Nanobody swaps on a fish C-type lectin domain: guess each round, then read on

The target is a C-type lectin domain-containing protein from the fish Sinocyclocheilus, and the binder is a nanobody of 120 residues. The structures are modelled, and every verdict on binding comes from a computed judgement of the interface, not from a laboratory measurement.

Target sequence: VEFLSLSLCRKVELMVTDNCMSLMCVAFSQLRVSNKYVFVPEKVNWRDAQTYCRQHYTDIATVNNQQDNDNVLKTLANENGWIGLYRTSGTTPLIWSDGSKFTYADWEPGQPSNNNNIQWCVNIYEKHWNDQECYFKFPFVCHLELKVQFTQK

Starting nanobody: QVQLQESGGGLVQAGGSLRLSCAASGSTSSIDYMGWYRQAPGKEREQVAGIFSDGDTNYADSVKGRFTISRDNDTVYLQMNSLKPEDTAVYYCAAVRFRRGPSGDNDYYWGQGTQVTVSS

The predicted pose of the binder on its target:
């Protein structure tokens, strides 16, 4: 049992007895938020991909580390697809659609090129990241943030 | 290997219309997308409208409903209606060949640009 487990129990102060809630908190603290990636094969522009992912899942895919990237590549299964990295102008930093801090990247060598300052969206092409014009059409990857569910049985 | 020639720019009063043309020549069979871009002084170049080889189109929000892109063979047209002073810019045609292999970039072929000036 970790400090995280005890801290989580304190946050879930319900009408239940302390001993019962402590045991439930330990059990639930082993459930962690995780992301599941979903490939959508329909070719659309980046904005429409983002809209679809927000309507049906959590957001267009965020990739925070090597493990996430490996999972996205597995989900793509050698297909190409939009991910959630973009910029709002040719000179602003790239940001994730879901607001995550941008720290990890898997750029194709020589990328991002931002040719003529018009390539403001990012896809995975041939297993590496590339910037592209947001109006071009590609398949895409959504992510689903799996939330901890409190099971009342 | 692809050359682009724009024409049709000029001076027009607000509310007026212009039609831009972009004729492509050379190795045009592999072009995946042709588009119009614009750049005003001190501003970034921005996408205006484009047409894919399958005939599908896209438009920037700022011009949707006022501008229409079309293609006849290797010539792309931009019909610009209800022009506003903020449409004043140099308009560039581009032809784009999408990346085919595991590395490299899209190939962009740019025209020289044509000035559009909308007076109030």
């Amino acid at each position: 049992v970790e400090f995280l487990s005890l801290s989580l129990c304190r946050k879930v102060e319900l009408m239940v007895t302390d001993n019962c809630m402590s045991l439930m908190c330990v059990a639930f603290s082993q459930l962690r938020v995780s992301n599941k990636y979903v490939f959508v094969p329909e070719k659309v522009n980046w904005r429409d991909a983002q809209t679809y992912c927000r309507q049906h899942y959590t957001d267009i895919a965020t990739v925070n580390n090597q493990q996430d990237n490996d999972n996205v590549l597995k989900t793509l299964a050698n297909e190409n697809g939009w991910i959630g990295l973009y910029r709002t102008s040719g000179t602003t930093p790239l940001i994730w659609s879901d607001g995550s801090k941008f720290t990890y990247a898997d750029w194709e060598p020589g990328q991002p090129s931002n040719n003529n300052n018009i390539q403001w969206c990012v896809n995975i092409y041939e297993k590496h990241w590339n910037d592209q014009e947001c109006y071009f059409k590609f398949p895409f990857v959504c992510h689903l943030e799996l939330k901890v569910q409190f099971t009342q049985k | 290997q692809v050359q682009l020639q724009e024409s049709g720019g000029g001076l027009v009063q607000a509310g007026g219309s212009l039609r831009l043309s972009c004729a492509a020549s050379g190795s045009t069979s592999s072009i995946d997308y042709m588009g119009w871009y614009r750049q005003a002084p001190g501003k970034e170049r921005e996408q205006v409208a484009g047409i894919f080889s399958d005939g599908d189109t896209n438009y920037a929000d700022s011009v949707k409903g006022r501008f229409t892109i079309s293609r006849d063979n290797d010539t792309v047209y931009l019909q610009m209606n209800s022009l506003k002073p903020e449409d004043t810019a140099v308009y560039y045609c581009a032809a784009v060949r999408f990346r085919r292999g595991p590395s490299g970039d899209n190939d962009y072929y740019w025209g020289q640009g044509t000035q559009v000036t909308v007076s109030s």

Residues are numbered sequentially along each chain shown, not by an antibody scheme. In the starting model, the binder's Y33 (CDR1), F52 (CDR2), V96 and F98 (both CDR3) gather around the target's F136. D56 in CDR2 forms a salt bridge with the target's K137, and its neighbour N58 meets the target's Y135. Further along CDR3, R99 pairs with the target's E108, D105 hydrogen-bonds to the target's Q111 and S113, and Y108 rests against the target's I118 and E133. Framework residues Y37, E44, R45, Q47 and W110 add contacts at the edge.

Each round makes one or more swaps in the template, the best design so far. A design that beats the template replaces it; otherwise the template stays.

1. Q: The swaps are F98->M + N106->P, both in CDR3. F98 lies against the target's F136, and N106 hydrogen-bonds to the target's Q132. Does giving up an aromatic ring and a polar side chain help or hurt?

A: The pair is predicted to be beneficial, and it becomes the template. M98 touches the target's F136 and also F138, while P106 rests against Q132 without the old hydrogen bond. The binder's G104 gains a backbone hydrogen bond to Q132. Flexible, nonpolar methionine probably suits this aromatic patch, but the two swaps can't be credited separately.

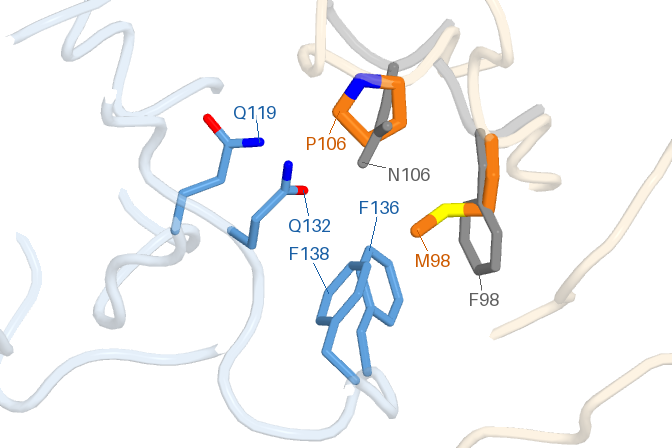
Close-up of F98->M + N106->P with the target's Q119, Q132, F136 and F138; the old side chains are gray, the new ones orange and the target's residues blue. Here and below, any dashes link polar atoms that lie close in one sampled model; the discussion ignores those that don't recur across predictions.

2. Q: Now N58->L + G101->I + D105->I. N58 touches the target's Y135, G101 makes a backbone hydrogen bond to Y125, and D105 hydrogen-bonds to S113, N115 and Q119. What follows when all three become greasy?

A: This design is expected to be a much weaker binder, so the template stays. The model doesn't place the new side chains reliably, and no replacement contacts can be read from it. One likely factor is that isoleucine can't form the side-chain hydrogen bonds that D105 offers the target's polar residues.

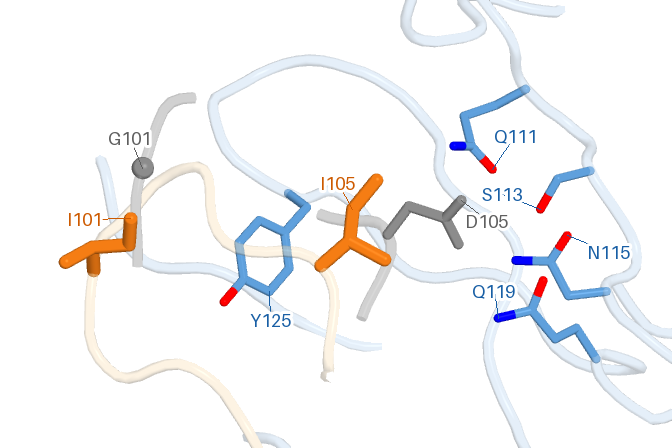
Close-up of G101->I and D105->I with the target's Q111, S113, N115, Q119 and Y125.

3. Q: Consider G101->R + D105->N. G101 offers the target's Y125 a backbone hydrogen bond, and D105 hydrogen-bonds to the target's S113, N115 and Q119. Can a long basic residue and a neutral amide serve instead?

A: The pair underperforms in silico, and the template is kept. R101 only grazes the target's Y125 and E126, without the backbone bond. N105 still hydrogen-bonds to S113 and N115 and touches Q111. The bulk of arginine may be awkward where glycine sat, though the round doesn't separate the two swaps.

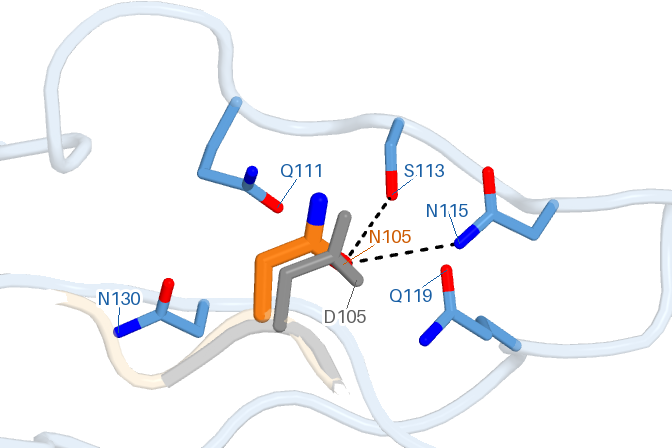
Close-up of D105->N with the target's Q111, S113, N115, Q119 and N130.

4. Q: The next swaps are S103->T + G104->L. S103 has only slight contact with the target's E108 and Y125, whereas G104 makes backbone hydrogen bonds to E108 and Q132. Is there room for more side chain?

A: Affinity is expected to fall sharply, and the template doesn't change. L104 gains contact with the target's E108, Y125 and N130 and keeps the backbone bond to Q132, but the one to E108 disappears. T103 has no lasting contact, and G101 loses its bond to Y125. Extra surface contact evidently doesn't make up the difference; leucine's size may disturb the loop.

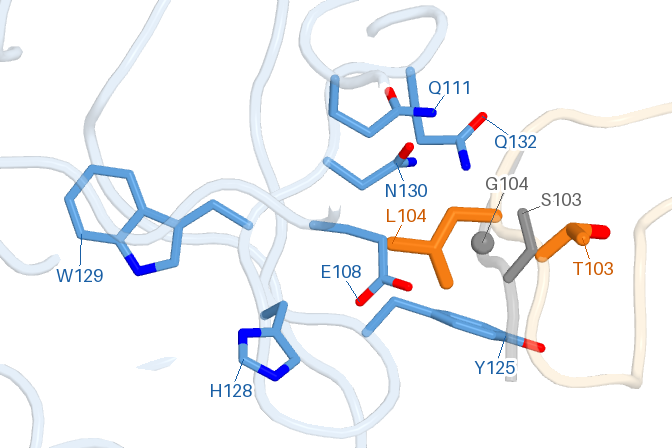
Close-up of S103->T + G104->L with the target's E108, Q111, Y125, H128, W129, N130 and Q132.

5. Q: Three swaps come together: Y33->N + G101->Q + Y108->F. Y33 lies on the target's F136, G101 has its backbone bond to Y125, and Y108 touches I118 and E133 while hydrogen-bonding to E133. How much do these residues matter?

A: In silico the trio underperforms by a wide margin, leaving the template in place. The new contacts are too uncertain to interpret. Y108->F removes a hydroxyl that could hydrogen-bond to E133, and Y33->N removes an aromatic ring; either loss could contribute.

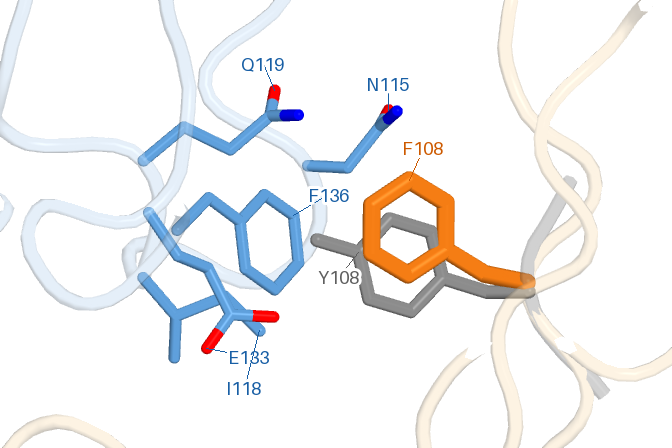
Close-up of Y108->F, laid onto the earlier design's pose, with the target's N115, I118, Q119, E133 and F136.

6. Q: What about G101->N + P102->L + Y108->L? G101 and Y108 have the same contacts as before, and P102 lightly meets the target's E108, Y125 and E126.

A: The combination is predicted to be strongly deleterious, and the template survives again. Its modelled placement is not dependable enough to name new contacts. Leucine at 108 has neither a ring nor a polar group to offer E133, a plausible part of the loss, but P102->L can't be judged in this company.

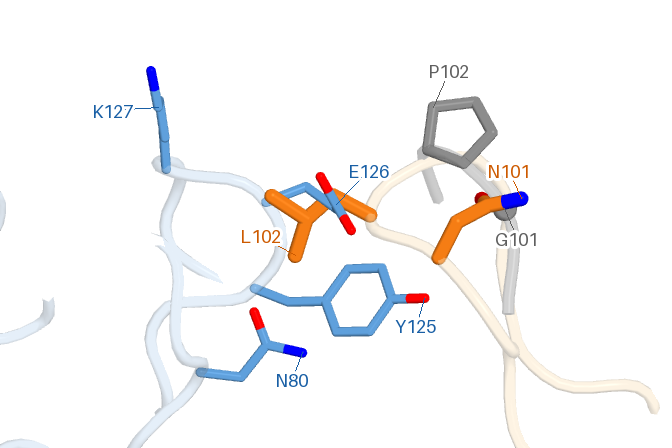
Close-up of G101->N and P102->L, laid onto the earlier design's pose, with the target's N80, Y125, E126 and K127.

7. Q: Here the swaps are R99->F + P102->L. In the template, R99 keeps a backbone hydrogen bond to the target's Y125, and P102 has its light contact with E108, Y125 and E126. Is a more hydrophobic loop an advantage?

A: It is expected to enhance affinity, and this design becomes the template. F99 lies against the target's Y125 and F138, and L102 makes firmer contact with E126. Phenylalanine probably suits the aromatic neighbours at 99, although the gain belongs to the pair.

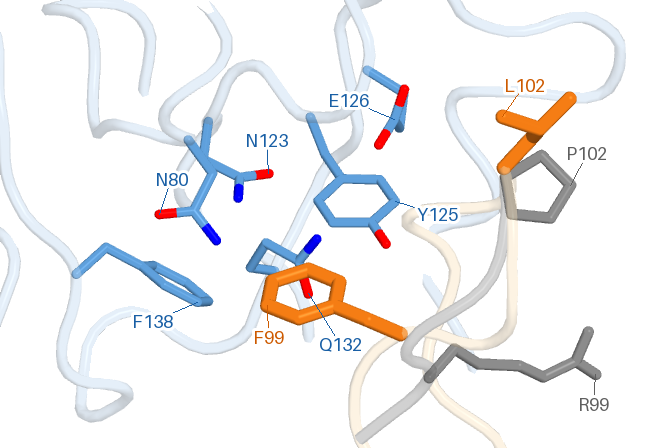
Close-up of R99->F + P102->L with the target's N80, N123, Y125, E126, Q132 and F138.

8. Q: Try Y33->S + F99->L. Y33 covers the target's F136, and F99 covers Y125 and F138. Are the aromatic rings needed?

A: The design is expected to be a weaker binder, so the template holds. S33 has only a faint contact with the target's Y135, and L99 a faint one with Y125. The binder's F52 and P106 pick up contacts with Y135 and F136, but G101 and S103 lose hydrogen bonds to Y125 and E108. Less aromatic surface is the likely cost.

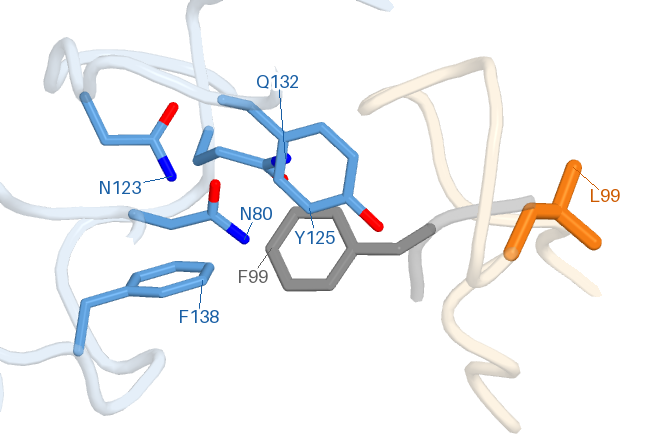
Close-up of F99->L with the target's N80, N123, Y125, Q132 and F138.

9. Q: The swaps F99->R + S103->K add two positive charges. F99 sits on the target's Y125 and F138, and S103 hydrogen-bonds to E108. Could the acidic E108 reward them?

A: The pair is predicted to be highly deleterious; the template remains. K103 does lie against the target's E108, but R99 keeps only a backbone hydrogen bond to Y125, and G104 loses its own to E108. Opposite charge at 103 apparently doesn't repay the lost aromatic contact at 99.

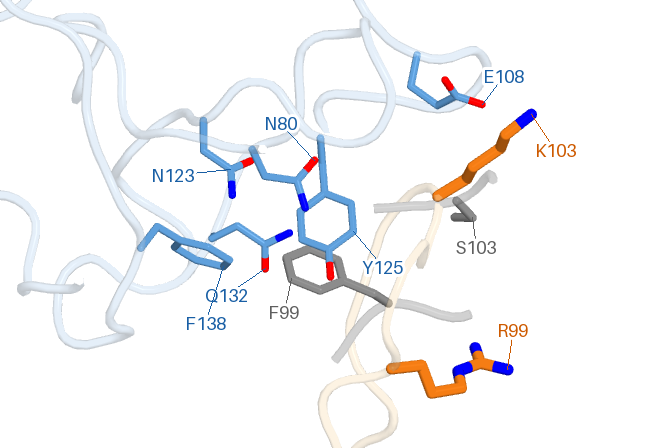
Close-up of F99->R + S103->K with the target's N80, E108, N123, Y125, Q132 and F138.

10. Q: Next, D56->N + F99->L + L102->I. D56 has a salt bridge with the target's K137, F99 touches Y125 and F138, and L102 touches E126. Are such conservative replacements safe?

A: A much weaker binder is expected, and the template is unchanged. N56 scarcely meets K137, L99 retains just a backbone hydrogen bond to Y125, and I102 has only light contacts. Neutral asparagine can't form the salt bridge, which may explain part of the drop.

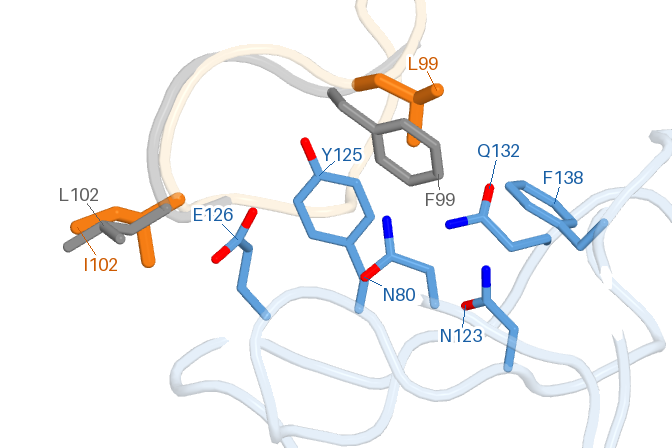
Close-up of F99->L and L102->I with the target's N80, N123, Y125, E126, Q132 and F138.

11. Q: Then F99->R + G104->S. F99 lies on the target's Y125 and F138, while G104 makes backbone hydrogen bonds to E108 and Q132. Will a small polar side chain at 104 pay its way?

A: Predicted affinity is strongly reduced, so the template stays put. S104 gains hydrogen bonds to the target's E108 and N130, yet R99 hardly meets Y125, and both G101 and S103 lose hydrogen bonds. Losing the ring at 99 is a likely contributor; the new bonds at 104 don't rescue the design.

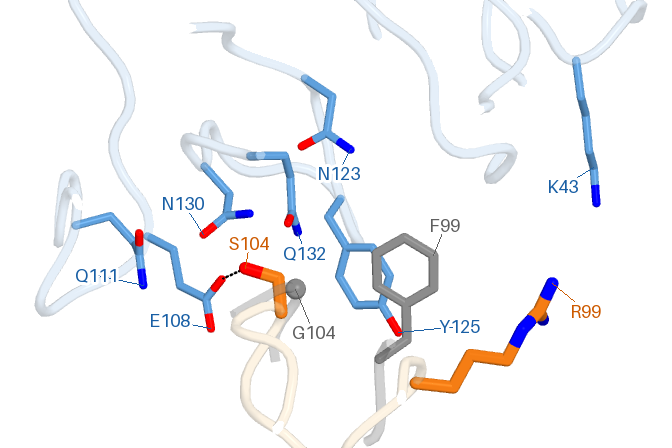
Close-up of F99->R + G104->S with the target's K43, E108, Q111, N123, Y125, N130 and Q132.

12. Q: Now L102->F + P106->A. L102 rests on the target's E126, and P106 on Q132. Does either position care about the exact shape?

A: The pair underperforms in silico, and the template is retained. F102 still touches E126, but A106 has no lasting contact with the target, and Y108 no longer reaches N115. Alanine's smaller side chain may simply leave Q132 uncovered.

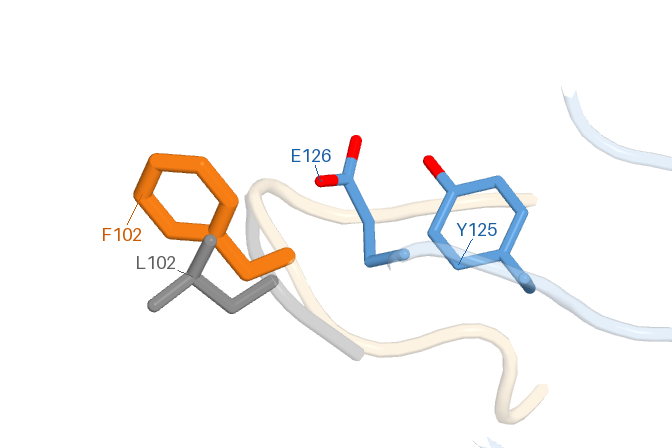
Close-up of L102->F with the target's Y125 and E126.

13. Q: The loop's glycines are tested together: G101->H + G104->S. G101 has a backbone hydrogen bond to the target's Y125, and G104 has two, to E108 and Q132. Can they carry side chains?

A: This is expected to be a far weaker binder, and the template stands. S104 hydrogen-bonds to the target's E108 and N130, but H101 only skims Y125 and E126, and F99 loses its contact with Y125. The added bulk may shift the loop, at a cost greater than the new bonds repay.

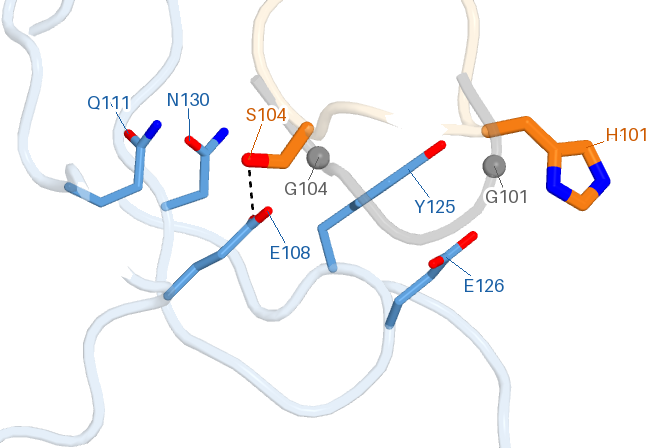
Close-up of G101->H + G104->S with the target's E108, Q111, Y125, E126 and N130.

14. Q: Three swaps again: N58->F + M98->F + D105->N. N58 touches the target's Y135, M98 touches F136, and D105 touches and hydrogen-bonds to Q111. What do two new rings and one lost charge do?

A: The trio outperforms the template in silico and replaces it. F58 lies on the target's Y135; F98 touches F136 and F138 and adds a backbone hydrogen bond to Q132; N105 keeps contact with Q111 but not the hydrogen bond. The binder's E44 also loses a hydrogen bond to T91. Aromatic side chains probably match this part of the target, but credit is shared by all three swaps.

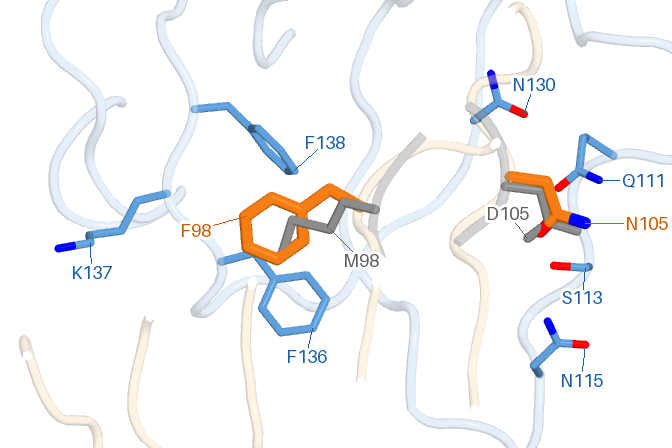
Close-up of M98->F and D105->N with the target's Q111, S113, N115, N130, F136, K137 and F138.

15. Q: Consider F99->R + L102->G. F99 now touches the target's N80, Y125 and F138, and L102 touches E126. What if both lose their hydrophobic side chains?

A: The swaps are predicted to be severely deleterious, and the template persists. R99 and G102 are left with backbone hydrogen bonds to the target's Y125 and E126, and F98 loses its own to Q132. The likely cost is hydrophobic surface that backbone bonds don't replace.

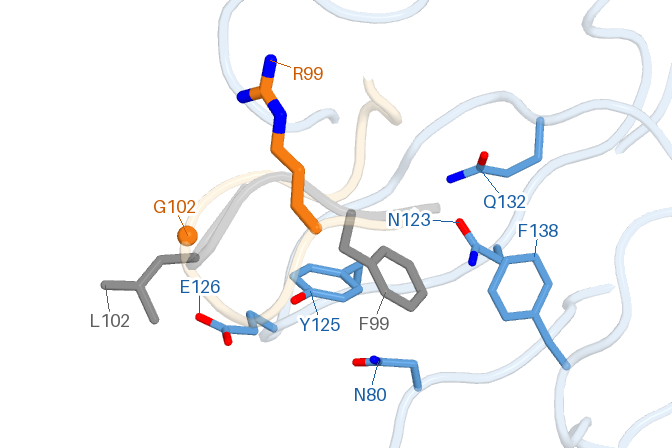
Close-up of F99->R + L102->G with the target's N80, N123, Y125, E126, Q132 and F138.

16. Q: Two gentle-looking swaps, Y33->F + V96->L, change residues that both touch the target's F136. Is the cluster tolerant?

A: Affinity is expected to drop heavily, so the template is not replaced. The model gives no dependable view of the new contacts. Both new residues are hydrophobic, so loss of greasy character doesn't explain the result, and the contacts leave the cause open.

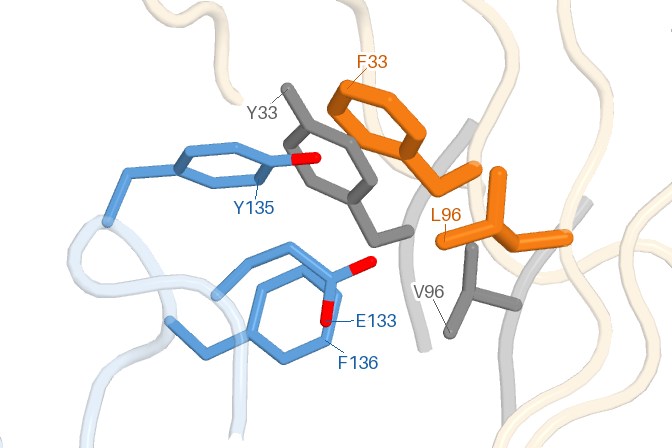
Close-up of Y33->F + V96->L with the target's E133, Y135 and F136.

17. Q: The swaps are F52->W + F98->L. F52 touches the target's F136 and K137; F98 touches F136 and F138 and has a backbone hydrogen bond to Q132. Is a larger ring at one site fair exchange for none at the other?

A: The result is a weaker predicted binder, and the template keeps its place. W52 meets F136 but not K137, while L98 keeps both phenylalanines and loses the bond to Q132. New framework contacts with the target's N116 and I118 don't compensate. Loss of the ring at 98 may contribute.

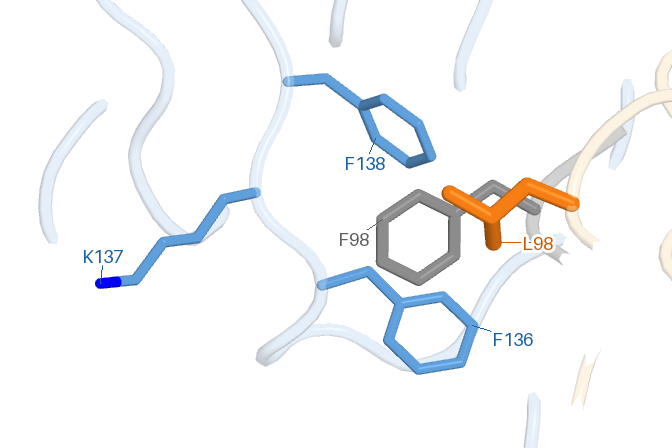
Close-up of F98->L with the target's F136, K137 and F138.

18. Q: Last, F58->L + Y108->T. F58 lies on the target's Y135, and Y108 touches I118 and E133 and hydrogen-bonds to E133. Can smaller side chains hold this edge?

A: They are expected to reduce affinity greatly, and the template is kept. The modelled contacts are too unsure to read. Both swaps remove an aromatic ring, a plausible shared cause.

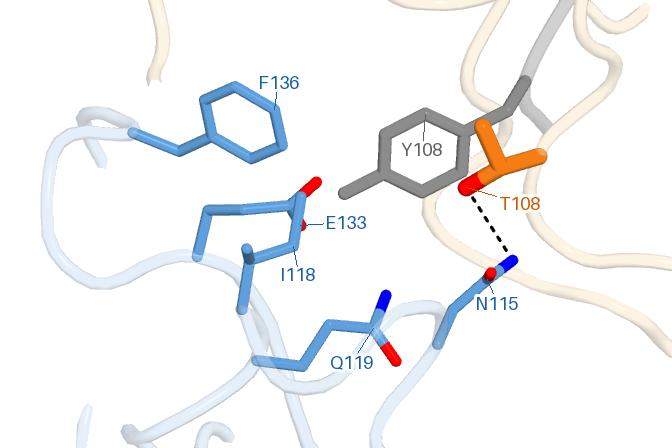
Close-up of Y108->T with the target's N115, I118, Q119, E133 and F136.

The best design overall is the one from round 14, predicted to be a far stronger binder than the start. It differs from the start by N58->F, R99->F, P102->L, D105->N and N106->P; position 98 is phenylalanine again.

Final nanobody: QVQLQESGGGLVQAGGSLRLSCAASGSTSSIDYMGWYRQAPGKEREQVAGIFSDGDTFYADSVKGRFTISRDNDTVYLQMNSLKPEDTAVYYCAAVRFFRGLSGNPDYYWGQGTQVTVSS

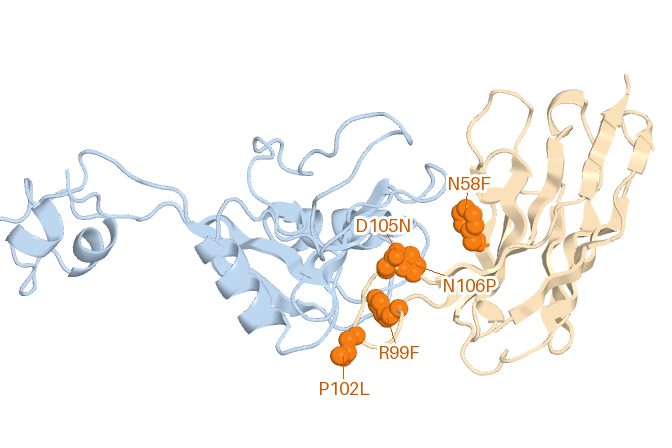
The whole final complex, with the target in pale blue, the binder in pale orange and the side chains that differ from the start as orange spheres.

What this target wants from a binder, as far as the predictions go, is an aromatic and hydrophobic face with a few well-placed polar groups. Around the target's F136 and F138, they favor Y33, F52, V96 and F98. Methionine at 98 also appeared in a winning pair, so that site is not strictly aromatic. Phenylalanine is favored at 99, against the target's Y125 and F138: every later return to arginine or change to leucine lost, always alongside another swap. Phenylalanine at 58 suits the target's Y135, while leucine there sat in two heavily losing designs.

Polar needs are narrower. An acid at 56 is favored to pair with the target's K137, and tyrosine at 108 to meet I118 and E133, since phenylalanine, leucine and threonine there all came with large losses. Position 105 seems to want a polar side chain: asparagine appeared in both a losing and a winning design, isoleucine only in a losing one.

In the CDR3 loop, the predictions favor keeping glycine at 101 and 104, serine at 103, leucine at 102 and proline at 106. Avoid side chains on those glycines, extra positive charge at 99 or 103, and trading aromatic rings for small or polar groups. Because every round combined swaps, these are leanings for each position, not isolated effects.